Researcher: The target is the iron-sulfur cluster assembly protein CyaY from Azotobacter vinelandii: MSLTEARFHELIDDLQQNVEDVFEDSDLDVDLENSAGVLSVRFENGSQLILSRQEPLRQLWLAARSGGFHFDYDEAGGRWICDASGDSLGELLARVTLEQIGEELEFPEL

The starting antibody Fv, numbered sequentially along each chain, is: VH: QVTLVESGGGVVQPGRSLRLSCAFSGFSLSTSGMGVGWIRQAPGKGLEWVAHIYWEDDKYYNPALKSRFTISRDNSKNTLYLQMNSLRAEDTAVYFCARIYWGSDFLFDYWGQGTTVTVSS VL: DIQMTQSPSFLSASVGDRVSITCKASQDIKRYVAWYQQKPGKAPKLLIYYASYLQSGVPDRFSGSGSGTDFTLTISSLQPEDFATYYCQQYYSYPWTFGQGTKLEIK

The predicted pose of the binder on its target:
Amino acid sequence: MSLTEARFHELIDDLQQNVEDVFEDSDLDVDLENSAGVLSVRFENGSQLILSRQEPLRQLWLAARSGGFHFDYDEAGGRWICDASGDSLGELLARVTLEQIGEELEFPEL
Amino acid sequence: QVTLVESGGGVVQPGRSLRLSCAFSGFSLSTSGMGVGWIRQAPGKGLEWVAHIYWEDDKYYNPALKSRFTISRDNSKNTLYLQMNSLRAEDTAVYFCARIYWGSDFLFDYWGQGTTVTVSS
Amino acid sequence: DIQMTQSPSFLSASVGDRVSITCKASQDIKRYVAWYQQKPGKAPKLLIYYASYLQSGVPDRFSGSGSGTDFTLTISSLQPEDFATYYCQQYYSYPWTFGQGTKLEIK
Repeated sequence: MSLTEARFHELIDDLQQNVEDVFEDSDLDVDLENSAGVLSVRFENGSQLILSRQEPLRQLWLAARSGGFHFDYDEAGGRWICDASGDSLGELLARVTLEQIGEELEFPEL
Repeated sequence: QVTLVESGGGVVQPGRSLRLSCAFSGFSLSTSGMGVGWIRQAPGKGLEWVAHIYWEDDKYYNPALKSRFTISRDNSKNTLYLQMNSLRAEDTAVYFCARIYWGSDFLFDYWGQGTTVTVSS
Repeated sequence: DIQMTQSPSFLSASVGDRVSITCKASQDIKRYVAWYQQKPGKAPKLLIYYASYLQSGVPDRFSGSGSGTDFTLTISSLQPEDFATYYCQQYYSYPWTFGQGTKLEIK
């Protein structure tokens, strides 16, 4: 079943809150900005992650140092899955955070 | 206004080297989600990706060119470079500089006019 | 390397026509296709990315569709300024590769 518009935005709001909570609960000094459907995470070293909702395809897009990643929501698994690699959003966020700032963070099932 | 201006093209003999420059404005390569790259077009032919560099200096090359071509940048001058060594006749092309932008899914959204490199004996 | 094959290589049409250009990838590239327009003597211009997203500033008569291996660029009502060569590009894996181009002439 494809996601309804309302369900899609609910899922994106939930994932963005979870990501914000991970960074806010960390010891890291990060600047979090959530505006116009885009969550920006700016690290102390100037590096950044950008999470944007892409309503036409019901996707989440992640811009990271290593490039752009596109996620579909897997209703059965309750996670966002990268269309190219099959990685979950949580796995990829942990990887790119480690790559960009050298910190190991744990993300919930995303 | 985003602009990119290439320079350094010219006529050279096979086996020689040439360095291309791309001066850009309206954005900074130090900004997250930005990149700049080189695409070339041989006379009467299609487009060929050469190389690009992202804001944290991650570099990607066409493997057919990687042994002879080096991409680099100078952020203080907003300038991208392409060092081309051991030039061959098949390297004859117009070389375009183009911006990569995360908002356009990391594709080339603004292009310069190009600079012409001719390799002939 | 992933090959991108465009068809037709050459297309002639009248103002107001609906035209379509196709691009076939040598393997599944999901939706990782872009379309560019290039006018003679000019640099290419990005039209479409991720198979169907319209780049900012591009007229909405341009549209893209497809996934997997088969992709289409459509111009719904051809205008005189649409005379150009069109290229598809895959960005699913390195090296990034372009189709050979489709030259569109307006009668």

Modeller: Every structure and binding outcome here is a model's prediction, with nothing measured.

Researcher: The first trial is heavy W102->Y/F106->Y. The tryptophan rests against target I50 and A63, the phenylalanine against target A63, G67 and G68. Does binding get worse or better?

Modeller: Probably worse, though the prediction is uncertain, so the starting design remains the current lead. Both tyrosines keep those contacts, and heavy Y106 adds a hydrogen bond to the target A64 backbone, but heavy D105 stops packing against target H70. This largely nonpolar patch may suit hydroxyl groups poorly.

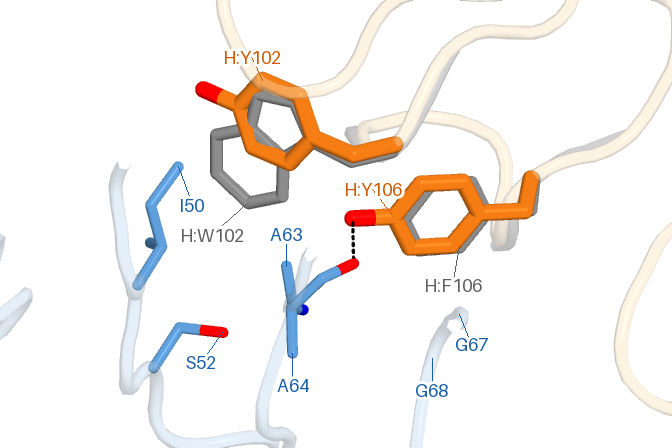
Heavy W102->Y/F106->Y near target I50, A63, A64, G67 and G68, with old side chains gray, new ones orange and target residues blue. Here and below, any dashes link polar atoms that lie close in one sampled model; a bond that most other predictions lack is treated as absent in the text.

Researcher: Take heavy E56->W/light Y32->N/light Y50->N. The glutamate forms a salt bridge with target R65 and hydrogen-bonds to target S47. Between them, the tyrosines hydrogen-bond to target Q59, H70 and D83 and cover its L57, W61 and A84. Stronger or weaker?

Modeller: Much weaker, by prediction, and the swaps are dropped. No reliable pose emerges, so the new contacts are unknown. Asparagine is probably too small to replace those rings, though the lost charge could also matter.

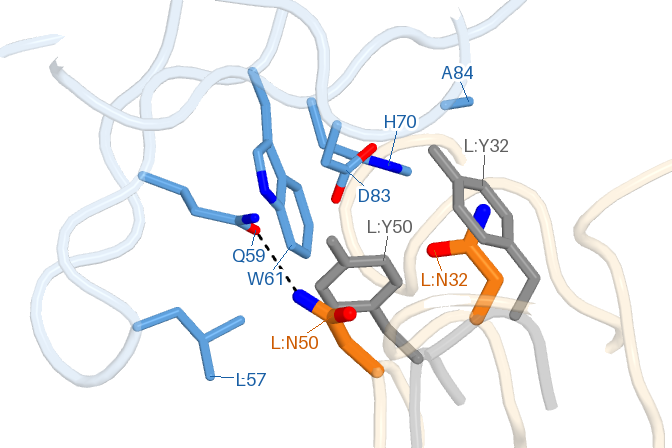
Light Y32->N/Y50->N with target L57, Q59, W61, H70, D83 and A84.

Researcher: Suppose heavy G33->A/M34->V/S104->N were introduced, at positions with no steady target contact. What would happen?

Modeller: Predicted binding improves, making this the current lead. Heavy A33 grazes target I50, while the other two make no lasting contact. Heavy S32, W55 and E56 lose contacts with target Q48, A64 and S47, respectively. Alanine may steady the loop while reaching toward a hydrophobic side chain, but no swap is isolated.

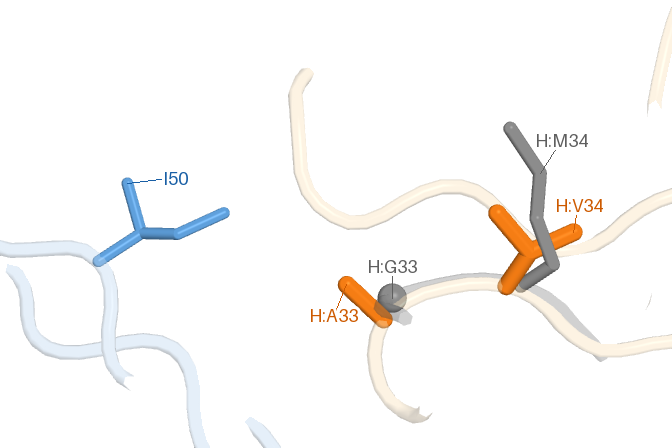
Heavy G33->A/M34->V with target I50.

Researcher: In heavy G103->Q/light Y94->T, neither original residue consistently touches the target. Is binding worse or better?

Modeller: Most likely neither, according to the model, so the current lead stays. Heavy W55 gains contact with target G46, but neither new residue engages the target, which may explain the tolerance.

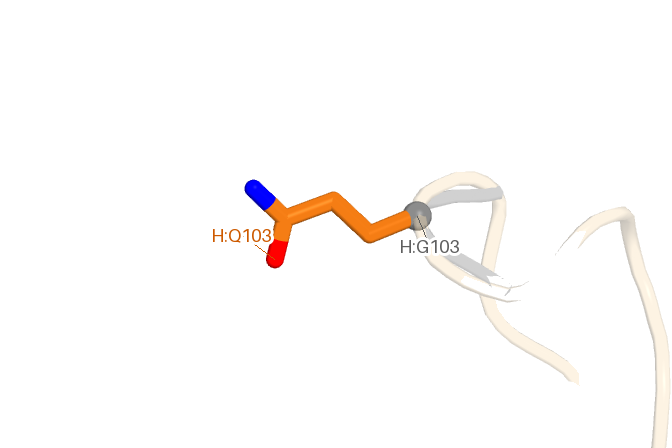
Heavy G103->Q, with no target residue close enough to draw.

Researcher: Consider heavy A33->G/V34->M/G103->S. Only the alanine reaches the target, brushing its I50. Stronger or weaker?

Modeller: Far weaker in the prediction, so nothing is kept. None of the new residues holds a target contact, although heavy S32 and E56 gain hydrogen bonds to target Q48 and S47. Undoing the two earlier swaps may cost both the touch on target I50 and a favorable loop shape.

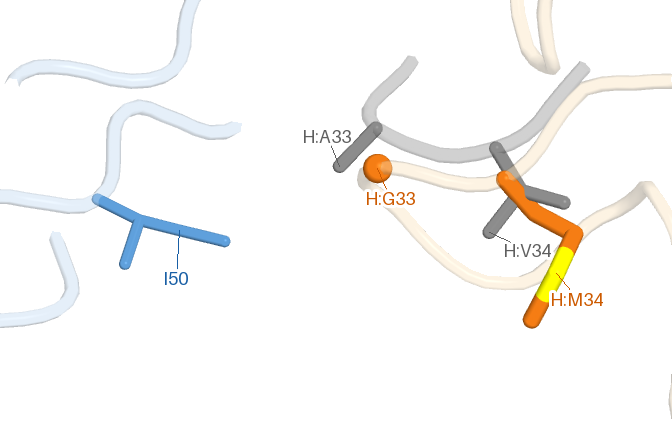
Heavy A33->G/V34->M with target I50.

Researcher: What would heavy S32->E/A33->G do? The serine lies against target S47 and R65 and hydrogen-bonds to the target Q48 backbone, while the alanine just reaches target I50.

Modeller: Binding is expected to weaken greatly, and the current lead stands. Heavy E32 forms a salt bridge with target R42 and leans on target Q48, but glycine loses target I50. Two large setbacks now share glycine at heavy 33, suggesting that this position needs a side chain.

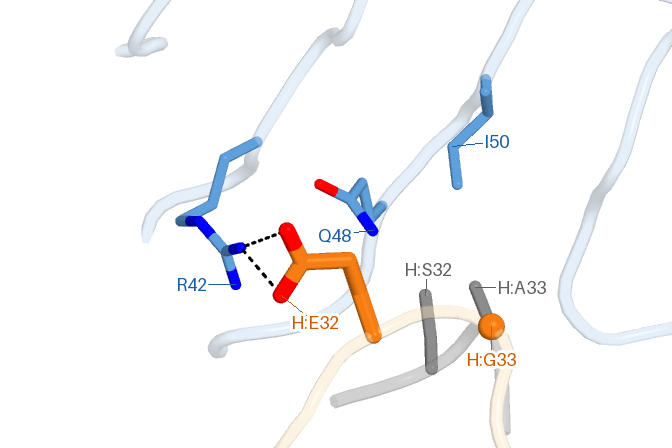
Heavy S32->E/A33->G with target R42, Q48 and I50, the old binder laid onto the new pose.

Researcher: Heavy S32->D/A64->S/G103->S changes that same serine, plus a framework alanine and a loop glycine that lack steady contacts. Worse or better?

Modeller: Neither, by prediction, so these are set aside. Heavy D32 pairs with target R42, the new serines stay unengaged, and heavy T31 and Y54 gain hydrogen bonds. However, heavy D58 loses its salt bridge to target R65, and light R31 leaves target L57. The gains and losses plausibly cancel.

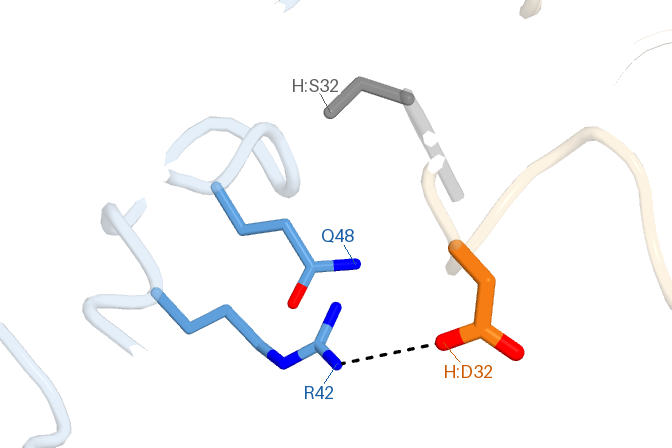
Heavy S32->D with target R42 and Q48, the old binder laid onto the new pose.

Researcher: Next is heavy T31->D/heavy H52->L/heavy G103->S/light Y94->T. Only heavy T31 touches the target, faintly, at its G46 and Q48. Stronger or weaker?

Modeller: Stronger, the model predicts, and all four enter the current lead. Heavy D31 hydrogen-bonds to target Q48, a natural partner for a carboxylate. The others make no steady contact but could influence loop shape, so the credit cannot go to that bond alone.

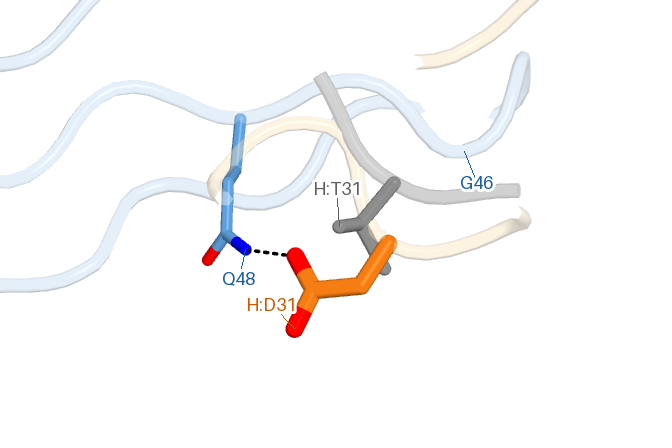
Heavy T31->D with target G46 and Q48.

Researcher: Suppose heavy D31->T/S103->Q replaced that aspartate, bonded to target Q48, and the unengaged serine. What would follow?

Modeller: Little change in predicted binding, so the current lead holds. Heavy T31 makes no lasting contact, heavy S32 shifts from target S47 toward G46 and Q48, and heavy D105 and F106 lose some packing. The aspartate's bond seems dispensable, perhaps because its neighbor compensates.

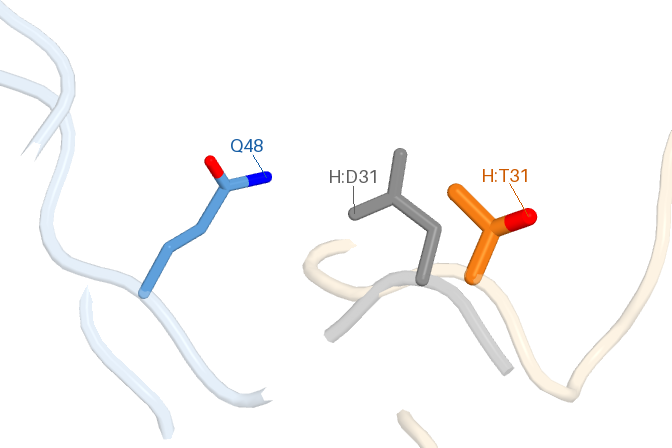
Heavy D31->T with target Q48.

Researcher: Heavy D31->T/Y101->T replaces the same partner of target Q48, along with a tyrosine that has no steady target contact. Does binding get worse or better?

Modeller: Far worse, as computed, and both are discarded. The pose is too uncertain for contacts to explain why. Since heavy D31->T is tolerated in the previous trial, suspicion falls on losing heavy Y101, whose ring may support the CDR-H3 loop.

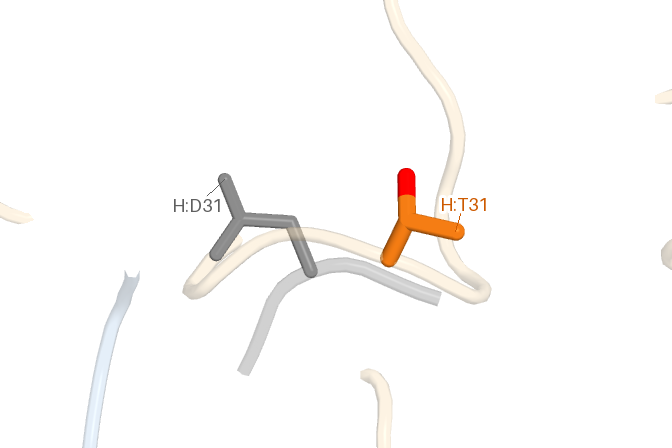
Heavy D31->T, the old binder laid onto the new pose, with no target residue close enough to draw.

Researcher: Light R31->M changes an arginine that rests on target L57. Stronger or weaker?

Modeller: Weaker in the model, so arginine stays. Methionine makes no steady contact, and light Y53 loses its packing on target Q54, L57 and W61 despite gaining a hydrogen bond to that glutamine. Arginine's long side chain may help seat this part of the interface.

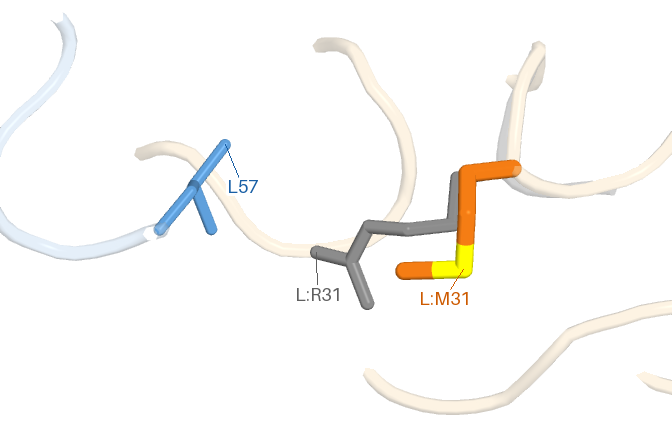
Light R31->M with target L57.

Researcher: What would happen with heavy A33->V/light Y53->F? The alanine skims target Q48 and I50, and the tyrosine lies across target Q54, P56, L57 and W61.

Modeller: Binding is predicted to improve, and both join the current lead. Heavy V33 now sits against target I50, and heavy W102 picks up packing on target A63. Light F53 keeps the tyrosine's contacts except target P56. Valine probably fills hydrophobic space better, and the tyrosine hydroxyl seems unnecessary, but their contributions cannot be separated.

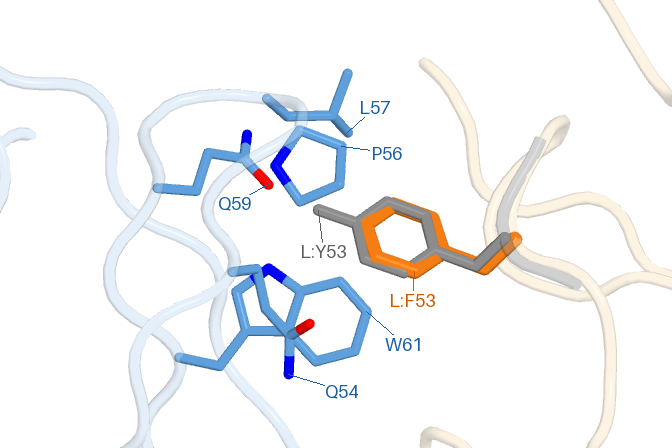
Light Y53->F with target Q54, P56, L57, Q59 and W61.

Researcher: Heavy W102->F/F106->H changes the rings covering target I50, A63, G67 and G68. Worse or better?

Modeller: Much worse, the prediction says, and neither is kept. Heavy F102 retains target I50 and A63, but heavy H106 misses target G68. Heavy V33 also leaves target I50, and heavy D105 loses packing on target W61 and H70, with new contacts elsewhere apparently not compensating. Smaller rings, one of them more polar, may fit this patch poorly.

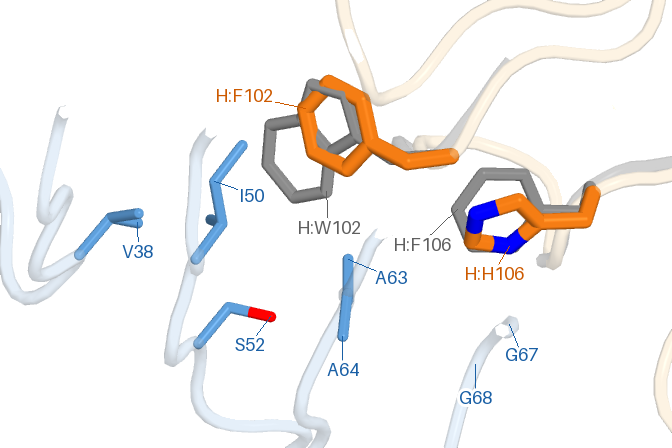
Heavy W102->F/F106->H near target I50, A63, G67 and G68.

Researcher: Light Y32->E replaces a tyrosine that hydrogen-bonds to target H70 and D83 and lies against both and target A84. Stronger or weaker?

Modeller: Weaker, as modelled, so tyrosine stays. Glutamate only grazes target H70, while light R31 loses target L57 and light Y50 loses target Q59, although heavy D31 and S32 gain contacts. Removing the ring and placing negative charge near target D83 probably both hurt.

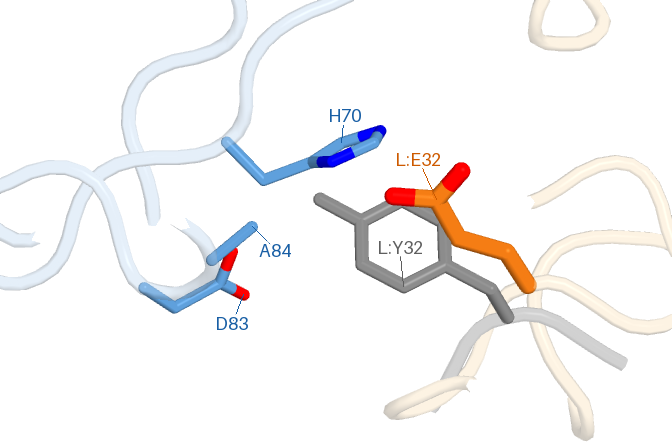
Light Y32->E with target H70, D83 and A84.

Researcher: Which design is best overall?

Modeller: The one carrying heavy T31->D/G33->V/M34->V/H52->L/G103->S/S104->N and light Y53->F/Y94->T. It has a confidently modelled interface and is predicted to bind far better than the start: VH: QVTLVESGGGVVQPGRSLRLSCAFSGFSLSDSVVGVGWIRQAPGKGLEWVALIYWEDDKYYNPALKSRFTISRDNSKNTLYLQMNSLRAEDTAVYFCARIYWSNDFLFDYWGQGTTVTVSS VL: DIQMTQSPSFLSASVGDRVSITCKASQDIKRYVAWYQQKPGKAPKLLIYYASFLQSGVPDRFSGSGSGTDFTLTISSLQPEDFATYYCQQYYSTPWTFGQGTKLEIK

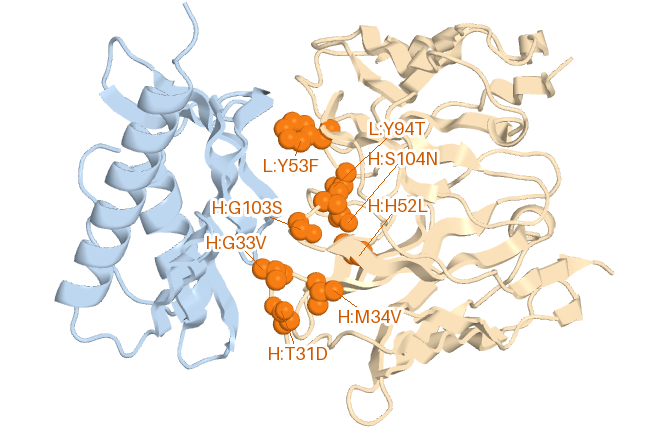
The final complex, with the target pale blue, the binder pale orange and side chains that differ from the start as orange spheres.

Researcher: What does this target want from a binder?

Modeller: The predictions favor hydrophobic cover for target I50, A63, G67 and G68, from valine at heavy 33 and the large rings of heavy W102 and F106. Around target L57, W61, H70 and D83, they favor aromatics at light 49 and 53 and hydrogen-bonding tyrosines at light 32 and 50, alongside light R31 and heavy D105. Polar heavy D31 and S32 meet target Q48, with some room for variation, while heavy Y54, W55 and D58 engage target R65.

They argue against glycine at heavy 33, smaller or more polar rings at heavy 102 and 106 together, glutamate at light 32 and methionine at light 31. Heavy 103 appears tolerant, whereas heavy Y101 is probably worth keeping even without a steady target contact.